Here are the two chains: a target and the nanobody (VHH) that starts out as its binder.

Target, the DUF1659 domain-containing protein from Clostridia: MAVTKSIQTTSLSIEVQKSVDKSGDPIYAKKTFSNVKTDAAPENIYDVAEAIKGVLDSKTRDCFINESSSLVTA

Binder, the starting reference: QVQLQESGGGLVQAGGSLRLSCAASGTSDDFVLMGWYRQAPGKERELVAGILDDGDTNYADSVKSRFTISRDNAKNTVYLQMNSLKPEDTAVYYCAAYSFGYAKLKYWGQGTQVTVSS

Computed backbone of the complex, before any changes:
Amino acid sequence: MAVTKSIQTTSLSIEVQKSVDKSGDPIYAKKTFSNVKTDAAPENIYDVAEAIKGVLDSKTRDCFINESSSLVTA
Amino acid sequence: QVQLQESGGGLVQAGGSLRLSCAASGTSDDFVLMGWYRQAPGKERELVAGILDDGDTNYADSVKSRFTISRDNAKNTVYLQMNSLKPEDTAVYYCAAYSFGYAKLKYWGQGTQVTVSS
């Protein structure tokens, strides 16, 4: 019996600089955008993420797709 | 079908004000980002102002303190209040909206002309 995963939710997180530590190194926090459609193409998600970075006033680092999946049997 | 409809453009004297509106129709989905871009003849389209669904905003340096972006989430409408207009603000202004949809990631209005005379 095969077990597969089925994506239930998708969100986008962008690391945004919120402060610096006492050594002057940047501290990042994730800014998360929910309601990403589970069938959204990664290329489209990336393009929207780049547009969002252009609006953010702080420096950004990495971005992430977050997926939550159910386990189902075939 | 998602459609963006701009309004509020026109001819204005330098130092004057205009308020642009852009209403989105044809979807129940929220936009993560709405904004205004402009393109003057012979120039590249540039971001004027953007606003996220949480209210965070950013502005081009050339319009800071003079322009204010806002949105009405209940109406899926974004506004651009343009004060202290200068001739260099003359351009076609485009509304843009971005969502995390499958078929189309961003939507553009047809543009509205803003002309600032000296």

Residues are numbered sequentially along each chain as shown, not by an antibody numbering scheme. The structures and the binding effects below are all computed estimates, and only experiments could confirm them.

The target's site combines a greasy patch with a few charges. Its helical residues Ile45, Val48, Ala51, Ile52 and Val55 lie near Leu12 and Phe33 from the strands, while Lys31 and Lys37 supply positive charge. In the starting model, the binder's CDR1 places Val32 and Leu33 against the greasy patch and pairs Asp29 with the target's Lys37. In CDR2, Leu52 meets Phe33, Ile52 and Val55, Asp54 and Asp56 form salt bridges with Lys31, and the side chain of Asn58 hydrogen-bonds to the backbone of Val55. In CDR3, Phe100 sits among Leu12, Phe33, Val36, Ile45 and Val48, flanked by Tyr98, Tyr102 and Leu105.

Each candidate below modifies the current reference, which is replaced only when a candidate is predicted to do better. Before reading on past each change, try to guess its effect.

## Candidate 1: A103G

The change trims a CDR3 alanine to glycine. Predicted affinity is essentially unchanged, and the reference stays as it is. Neither Ala103 nor Gly103 has a steady contact with the target. Removing one small methyl group from a spot that touches nothing would be expected to matter little.

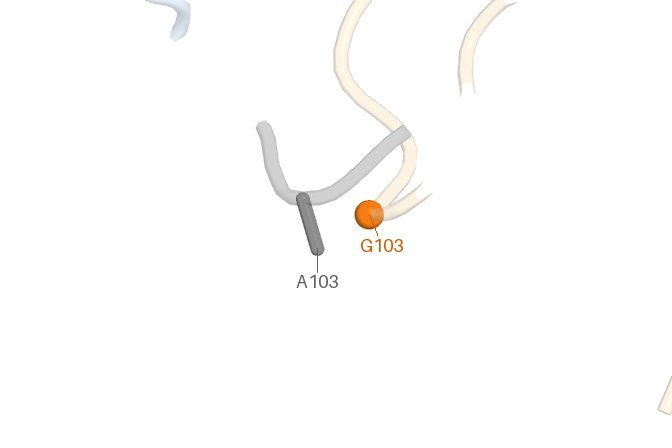
Close-up of A103G, with the old side chain gray and the new one orange; target residues would be blue, but none is close enough to be drawn. These views use one predicted model apiece and draw its polar contacts as dashes; the text goes by what most predictions agree on, which may be fewer bonds.

## Candidate 2: G101S and Y102L

Two neighboring CDR3 residues change together. The pair is expected to enhance affinity, and both changes enter the reference. Tyr102 gives up its contact with the target's Asp39 and its backbone hydrogen bond to Asn44; Leu102 only grazes Lys37, and Ser101 lightly meets Asn35 and Lys37. Elsewhere, Leu52 loses Phe33 and Asp56 loses its salt bridge with Lys31, but Tyr98 gains Val48 and Leu105 gains Ile45. The added greasy contact with the target's helix may outweigh the losses, though the pair cannot be split into separate effects.

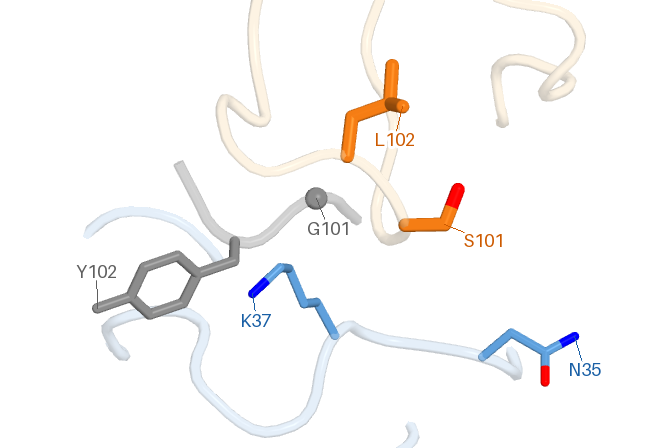
Close-up of G101S and Y102L, with the old binder laid onto the new pose, near the target's Asn35 and Lys37.

## Candidate 3: N58G

A CDR2 asparagine loses its whole side chain. Predicted affinity rises, so Gly58 joins the reference. This is a surprise on paper: in the reference, the side chain of Asn58 hydrogen-bonds to the backbone of the target's Gly54 and rests against Val55, whereas Gly58 has only slight contact with Val55 and Asp57. Leu52 also loses Val55. In return, the binder's Asp56 regains its salt bridge with Lys31, and that pairing of opposite charges may be part of the reason. The contacts alone do not fully account for the gain.

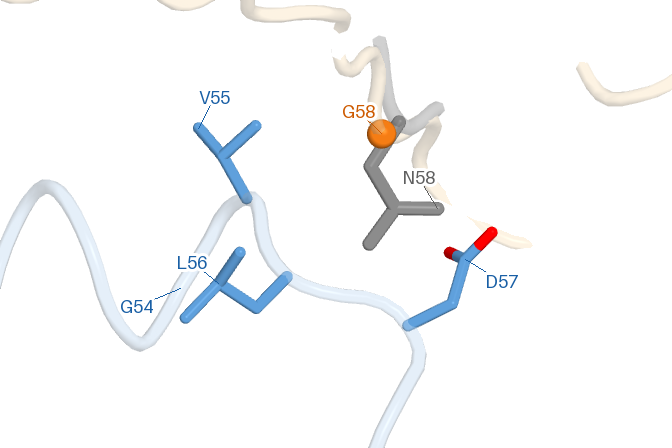
Close-up of N58G, with the target's Gly54, Val55, Leu56 and Asp57.

## Candidate 4: F100Y

One hydroxyl group is added to the central CDR3 phenylalanine. Predicted affinity falls sharply, and the reference keeps Phe100. That residue touches Leu12, Phe33, Val36, Val48 and Ile52 on the target, and its backbone hydrogen-bonds with the backbone of Lys37. Tyr100 keeps only Phe33, Val36 and Val48, and the backbone bond disappears. Tyr98 and Leu105 lose contacts as well, with Val48 and Ile45 respectively. A likely reason is that the polar hydroxyl is poorly suited to such greasy surroundings.

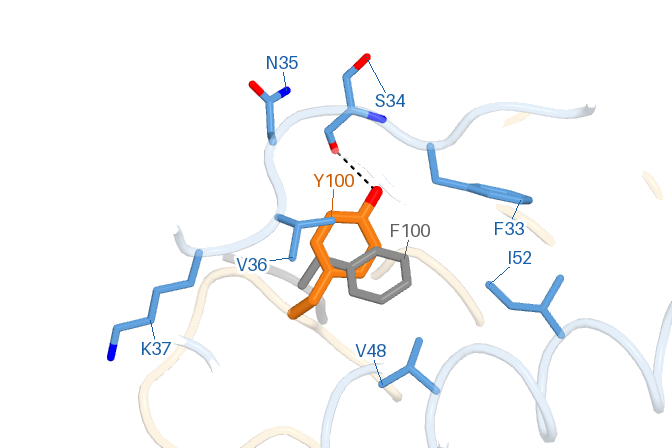
Close-up of F100Y, with the target's Phe33, Ser34, Asn35, Val36, Lys37, Val48 and Ile52.

## Candidate 5: G50T and F100Q

Here a CDR2 glycine gains a side chain while Phe100 becomes a polar amide. Together the changes are expected to reduce affinity by a large margin; neither is kept. In the reference, Gly50 lies lightly against the target's Val55 and Phe100 fills the greasy center. The model gives no reliable placement for the altered binder, so new contacts cannot be read. Glutamine's polarity is a plausible problem at position 100, but the share due to Thr50 is unknown.

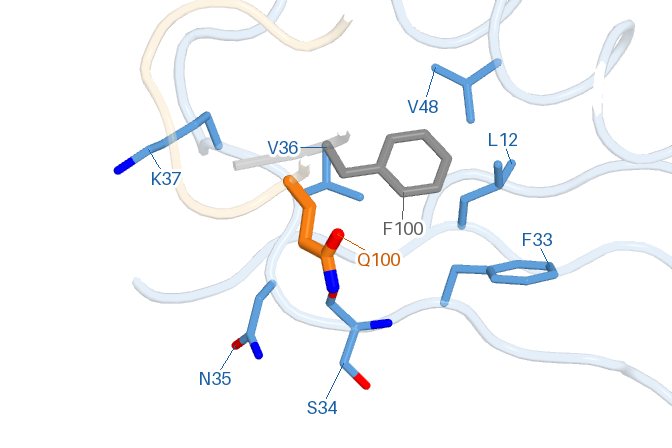
Close-up of F100Q, with the target's Leu12, Phe33, Ser34, Asn35, Val36, Lys37 and Val48.

## Candidate 6: L52F, Y98F, L102A and L105P

Four changes span CDR2 and CDR3. The net result is about level with the reference in predicted affinity, and none is carried forward. Phe52 reaches the target's Phe33, Ile52, Val55 and Leu56, where Leu52 meets only Ile52. Against that, Phe98 loses Val48, Pro105 keeps Asn44 but loses Ile45 and Val48, and Ala102 gives up a slight contact with Lys37. Phe100 gains Ile45. The broader reach of the larger aromatic at 52 may offset losses in CDR3, but the group does not prove it.

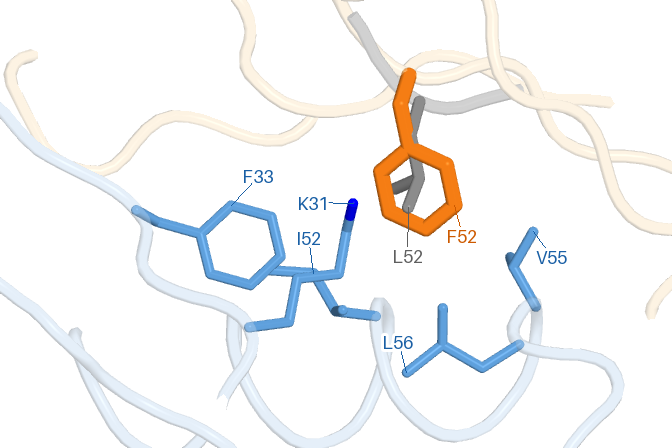
Close-up of L52F, with the target's Lys31, Phe33, Ile52, Val55 and Leu56.

## Candidate 7: L52P and F100W

A proline enters CDR2 and a larger aromatic enters CDR3. Predicted affinity drops heavily, leaving the reference untouched. Pro52 trades the target's Ile52 for Val55. Trp100 keeps Leu12, Phe33, Val36, Val48 and the backbone bond with Lys37, gains Asn35 and Ile45, and loses Ile52. Leu105 also loses Ile45. Since many contacts survive, the list does not explain so large a fall; tryptophan's bulk may be hard to accommodate, but Pro52 could equally be responsible.

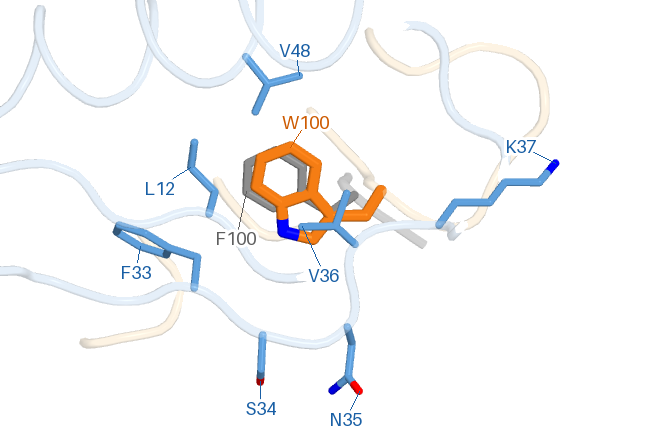
Close-up of F100W, with the target's Leu12, Phe33, Ser34, Asn35, Val36, Lys37 and Val48.

## Candidate 8: G50Y

This CDR2 change puts a large aromatic where there was no side chain. It is expected to reduce affinity greatly, so Gly50 remains. Tyr50 makes a fuller contact with the target's Val55 than Gly50 does, yet Leu105, over in CDR3, loses Ile45. The probable reason is size: a bulky ring at this position may cost more in fit than its new contact returns.

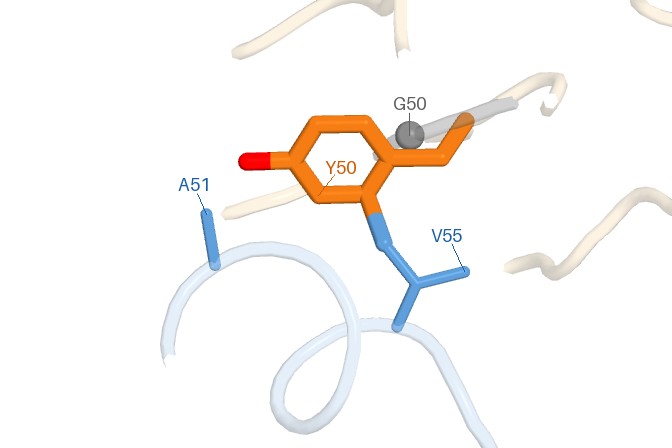
Close-up of G50Y, with the target's Ala51 and Val55.

## Candidate 9: V32I, Y98W, S101P and L105I

Four changes touch CDR1 and CDR3, most of them swaps between greasy residues. Even so, predicted affinity falls a long way, and the reference stands. Ile32 keeps the target's Phe33 but loses Ile52. Trp98 holds on to Val48 and Ala51, Pro101 keeps only a slight touch on Lys37, and Ile105 exchanges Ile45 for Asp47 while retaining Asn44 and Val48. Leu52 gains Phe33, but Phe100 loses both Ile52 and its backbone bond with Lys37. Altered side-chain shape and size may upset a close fit; which change matters most is not resolved.

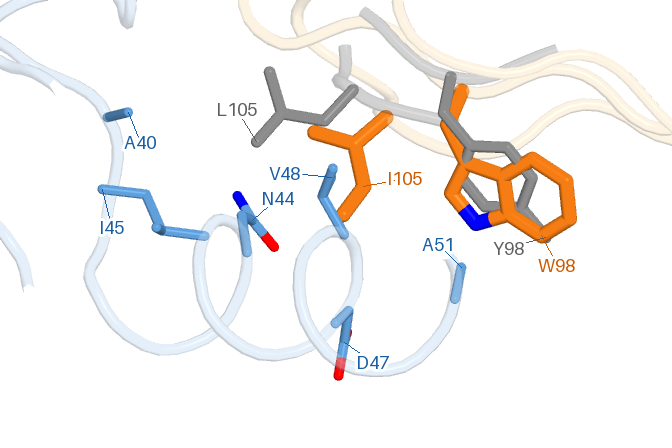
Close-up of Y98W and L105I, with the target's Ala40, Asn44, Ile45, Asp47, Val48 and Ala51.

## Candidate 10: V32I, D54L, S101R and A103P

This group includes the loss of an acidic residue in CDR2. Predicted affinity falls steeply, and all four changes are dropped. In the reference, Asp54 and Asp56 both form salt bridges with the target's Lys31; Leu54 merely brushes that lysine, and the Asp56 bridge vanishes too. Ile32 again loses Ile52, Arg101 settles against Asn35, and Pro103, like Ala103, makes only slight contact with Lys37. Losing negative charge beside a lysine is a reasonable partial explanation, but the other three changes may contribute.

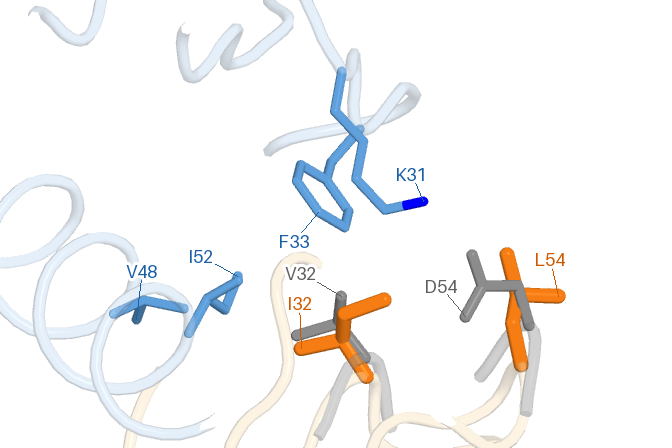
Close-up of V32I and D54L, with the target's Lys31, Phe33, Val48 and Ile52.

## Candidate 11: I51P

A single CDR2 isoleucine becomes proline. The change is expected to reduce affinity severely, and Ile51 stays. Ile51 has no steady contact with the target, so no direct interaction is there to be lost, and the variant's own placement is too uncertain to interpret. Proline restricts the backbone, so it may disturb the loop that presents neighboring contact residues.

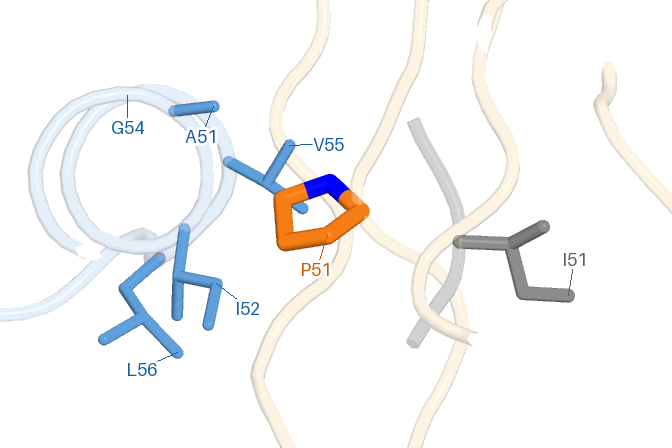
Close-up of I51P, with the variant laid onto the earlier design's pose, near the target's Ala51, Ile52, Gly54, Val55 and Leu56.

## Candidate 12: L52Y

The CDR2 leucine facing the target's Ile52 becomes tyrosine. Predicted affinity falls by a wide margin, so the reference keeps Leu52. Yet the contacts look richer: Tyr52 reaches Phe33, Ile52, Val55 and Leu56, and its side chain hydrogen-bonds to the backbone of Ile52. The list therefore does not explain the result. One possibility is that placing a polar hydroxyl in this mostly greasy area costs more than the new bond repays.

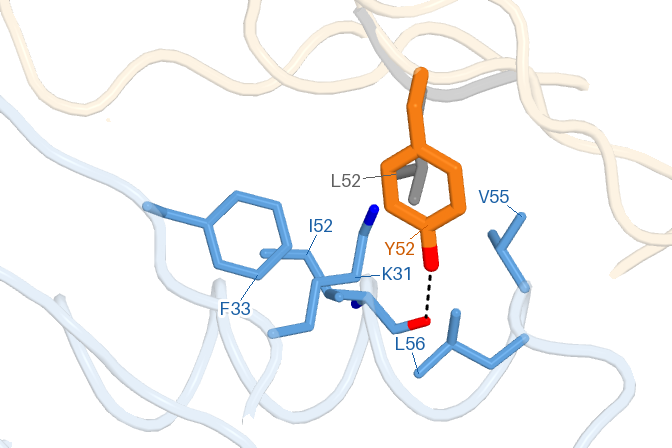
Close-up of L52Y, with the target's Lys31, Phe33, Ile52, Val55 and Leu56.

## Candidate 13: L52F

The same leucine now becomes phenylalanine, an aromatic without the hydroxyl. Predicted affinity holds steady, and Leu52 is retained. Phe52 meets the same four target residues, Phe33, Ile52, Val55 and Leu56, while Asp56 loses its salt bridge with Lys31. Wider greasy contact and a lost charge pair may roughly cancel. The comparison with tyrosine suggests that polarity, more than aromatic size, is the difficulty here.

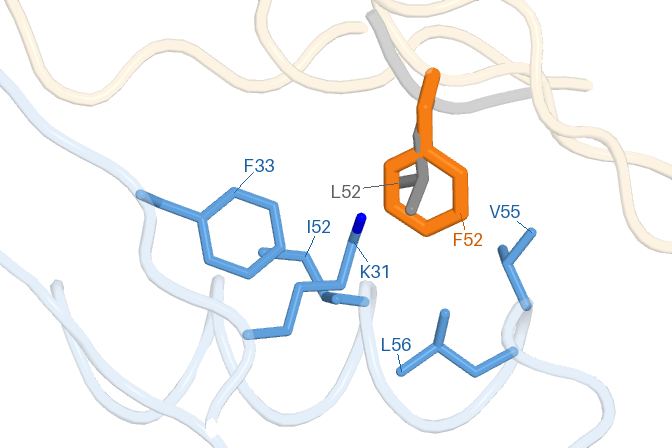
Close-up of L52F, with the target's Lys31, Phe33, Ile52, Val55 and Leu56.

## Candidate 14: L52R, Y98F, A103P and L105K

Two of these four changes replace leucines with positively charged residues. The set is expected to reduce affinity drastically, and the reference does not move. Leu52 normally meets the target's Ile52, Tyr98 meets Val48 and Ala51, and Leu105 meets Asn44, Ile45 and Val48. No dependable arrangement is predicted for the new side chains. Charge set against greasy residues is a likely liability, though the individual effects remain mixed.

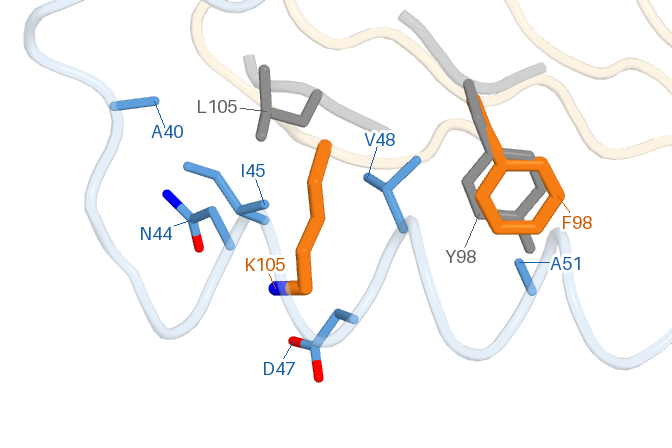
Close-up of Y98F and L105K, with the target's Ala40, Asn44, Ile45, Asp47, Val48 and Ala51.

## Candidate 15: V32Y

In CDR1, a compact valine becomes tyrosine. Predicted affinity declines strongly; Val32 is kept. The valine touches Phe33 and Ile52 on the target. Tyr32 retains Phe33 and its side chain gains a hydrogen bond to the backbone of Ser34, but contact with Ile52 is gone. The larger, more polar side chain probably fits this greasy spot less well, and the extra bond does not make up for it.

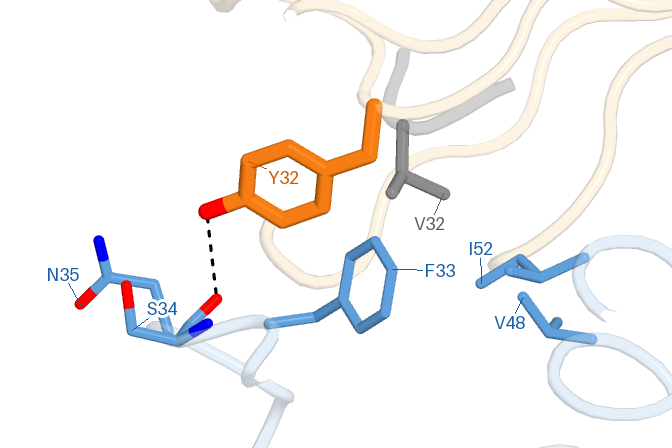
Close-up of V32Y, with the target's Phe33, Ser34, Asn35, Val48 and Ile52.

## Candidate 16: I51L, G58K, F100E and S101G

Four changes fall across CDR2 and CDR3, two of them introducing charge. Predicted affinity plunges, and nothing is carried forward. The reference relies on Phe100 in the greasy center, with Gly58 and Ser101 making slight contacts and Ile51 none that is steady. The altered binder has no trustworthy predicted placement. Glutamate's negative charge is a poor match for the greasy residues around position 100, a plausible cause but not an isolated one.

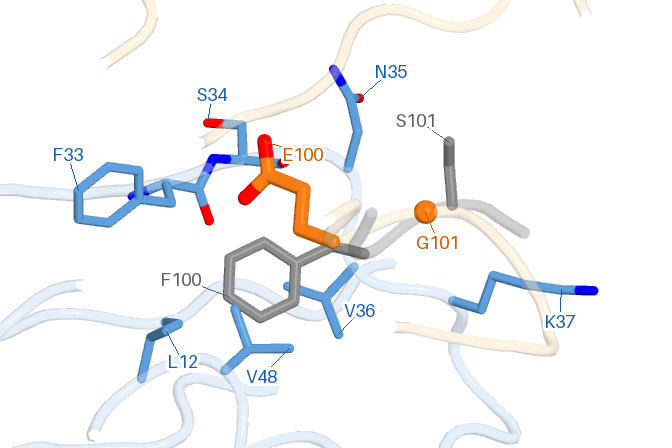
Close-up of F100E and S101G, with the target's Leu12, Phe33, Ser34, Asn35, Val36, Lys37 and Val48.

## Candidate 17: T57P, F100L, A103G and K106T

One CDR2 change joins three in CDR3. Predicted affinity rises, and all four enter the reference. Leu100 keeps Leu12, Phe33, Val36, Val48 and the backbone bond with Lys37, losing only Ile52. Leu52 gains Val55, while Asp56 loses its salt bridge with Lys31. Pro57 and Gly103 make slight contacts, much like their predecessors, and Thr106 lightly touches Val48. Leucine may suit the center because it is greasy without being bulky, but the gain belongs to the group.

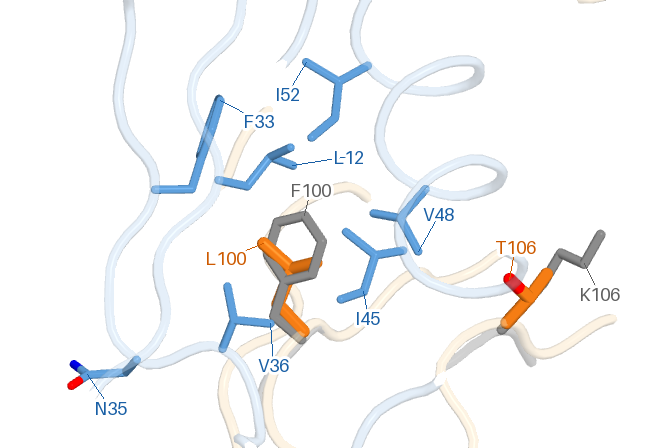
Close-up of F100L and K106T, with the target's Leu12, Phe33, Asn35, Val36, Ile45, Val48 and Ile52.

## Candidate 18: G50H and L105D

A ring enters CDR2 at position 50, and an acid replaces a CDR3 leucine. Together they are expected to reduce affinity by a large amount, so the reference is unchanged. His50 gains fuller contact with the target's Val55, but the framework residue Leu47 loses Gly54 and Val55. Asp105 keeps Asn44, loses Ile45 and Val48, and lies near the target's Asp47. Leu100 swaps Phe33 for Ile45. Repulsion between like charges at 105 may contribute, alongside any effect of His50.

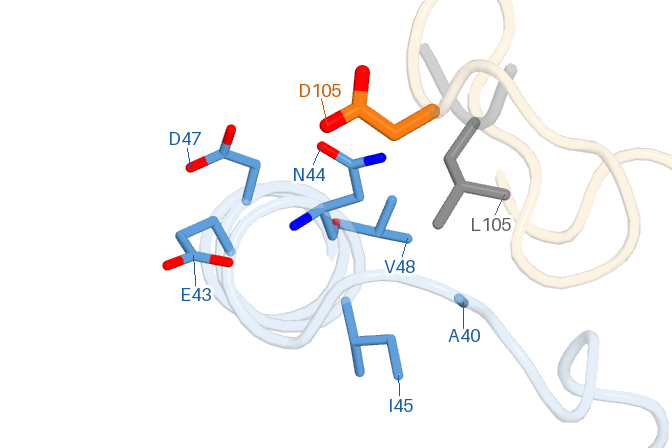
Close-up of L105D, with the target's Ala40, Glu43, Asn44, Ile45, Asp47 and Val48.

## The resulting design

The best design is the reference formed at candidate 17. Its predicted affinity is far above that of the start, and its modelled interface is confident. It carries T57P, N58G, F100L, G101S, Y102L, A103G and K106T.

Final binder: QVQLQESGGGLVQAGGSLRLSCAASGTSDDFVLMGWYRQAPGKERELVAGILDDGDPGYADSVKSRFTISRDNAKNTVYLQMNSLKPEDTAVYYCAAYSLSLGKLTYWGQGTQVTVSS

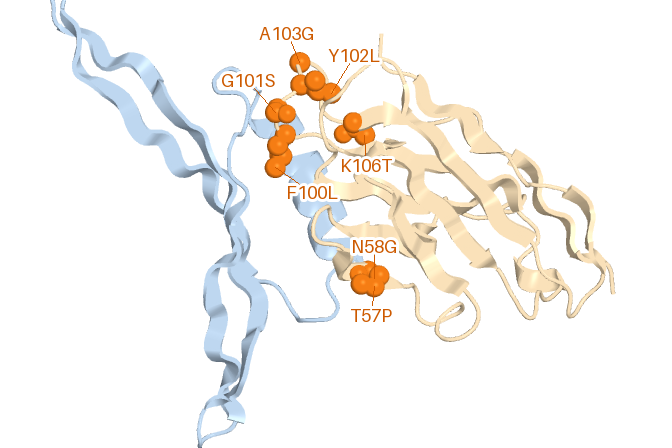
The whole final complex, with the target pale blue, the binder pale orange, and the side chains that differ from the start shown as orange spheres.

## What this target wants from a binder

The predictions favor a greasy core with well-placed acid at its edge. Position 100 is central: leucine or phenylalanine serves there, while tyrosine alone is strongly disfavored, and glutamine, glutamate and tryptophan appear only in groups that fare badly. At 52, leucine and phenylalanine are about equal, and tyrosine is much worse. Position 32 favors compact valine over tyrosine; isoleucine occurs only in losing groups.

Leucine at 105 meets the target's helix well. Lysine, aspartate and isoleucine there all accompany large predicted losses, although proline is tolerated within one group. Tyrosine at 98 provides further helix contact. Keeping Asp54 opposite Lys31 looks sensible, but its replacement was never tested alone. The Asp56 bridge seems less essential, since it is absent after two of the improvements.

Some positions matter through what they leave out. Glycine at 50 is preferred to tyrosine, and glycine at 58 to asparagine. Ile51 should not become proline, even though it makes no steady contact. The benefits of Ser101 with Leu102, and of Pro57, Leu100, Gly103 and Thr106, are best treated as group effects; Gly103 alone was neutral in the starting design. Above all, avoid bulk at 50 and polar or charged groups in the greasy center, and do not assume that an extra contact or hydrogen bond means stronger predicted binding.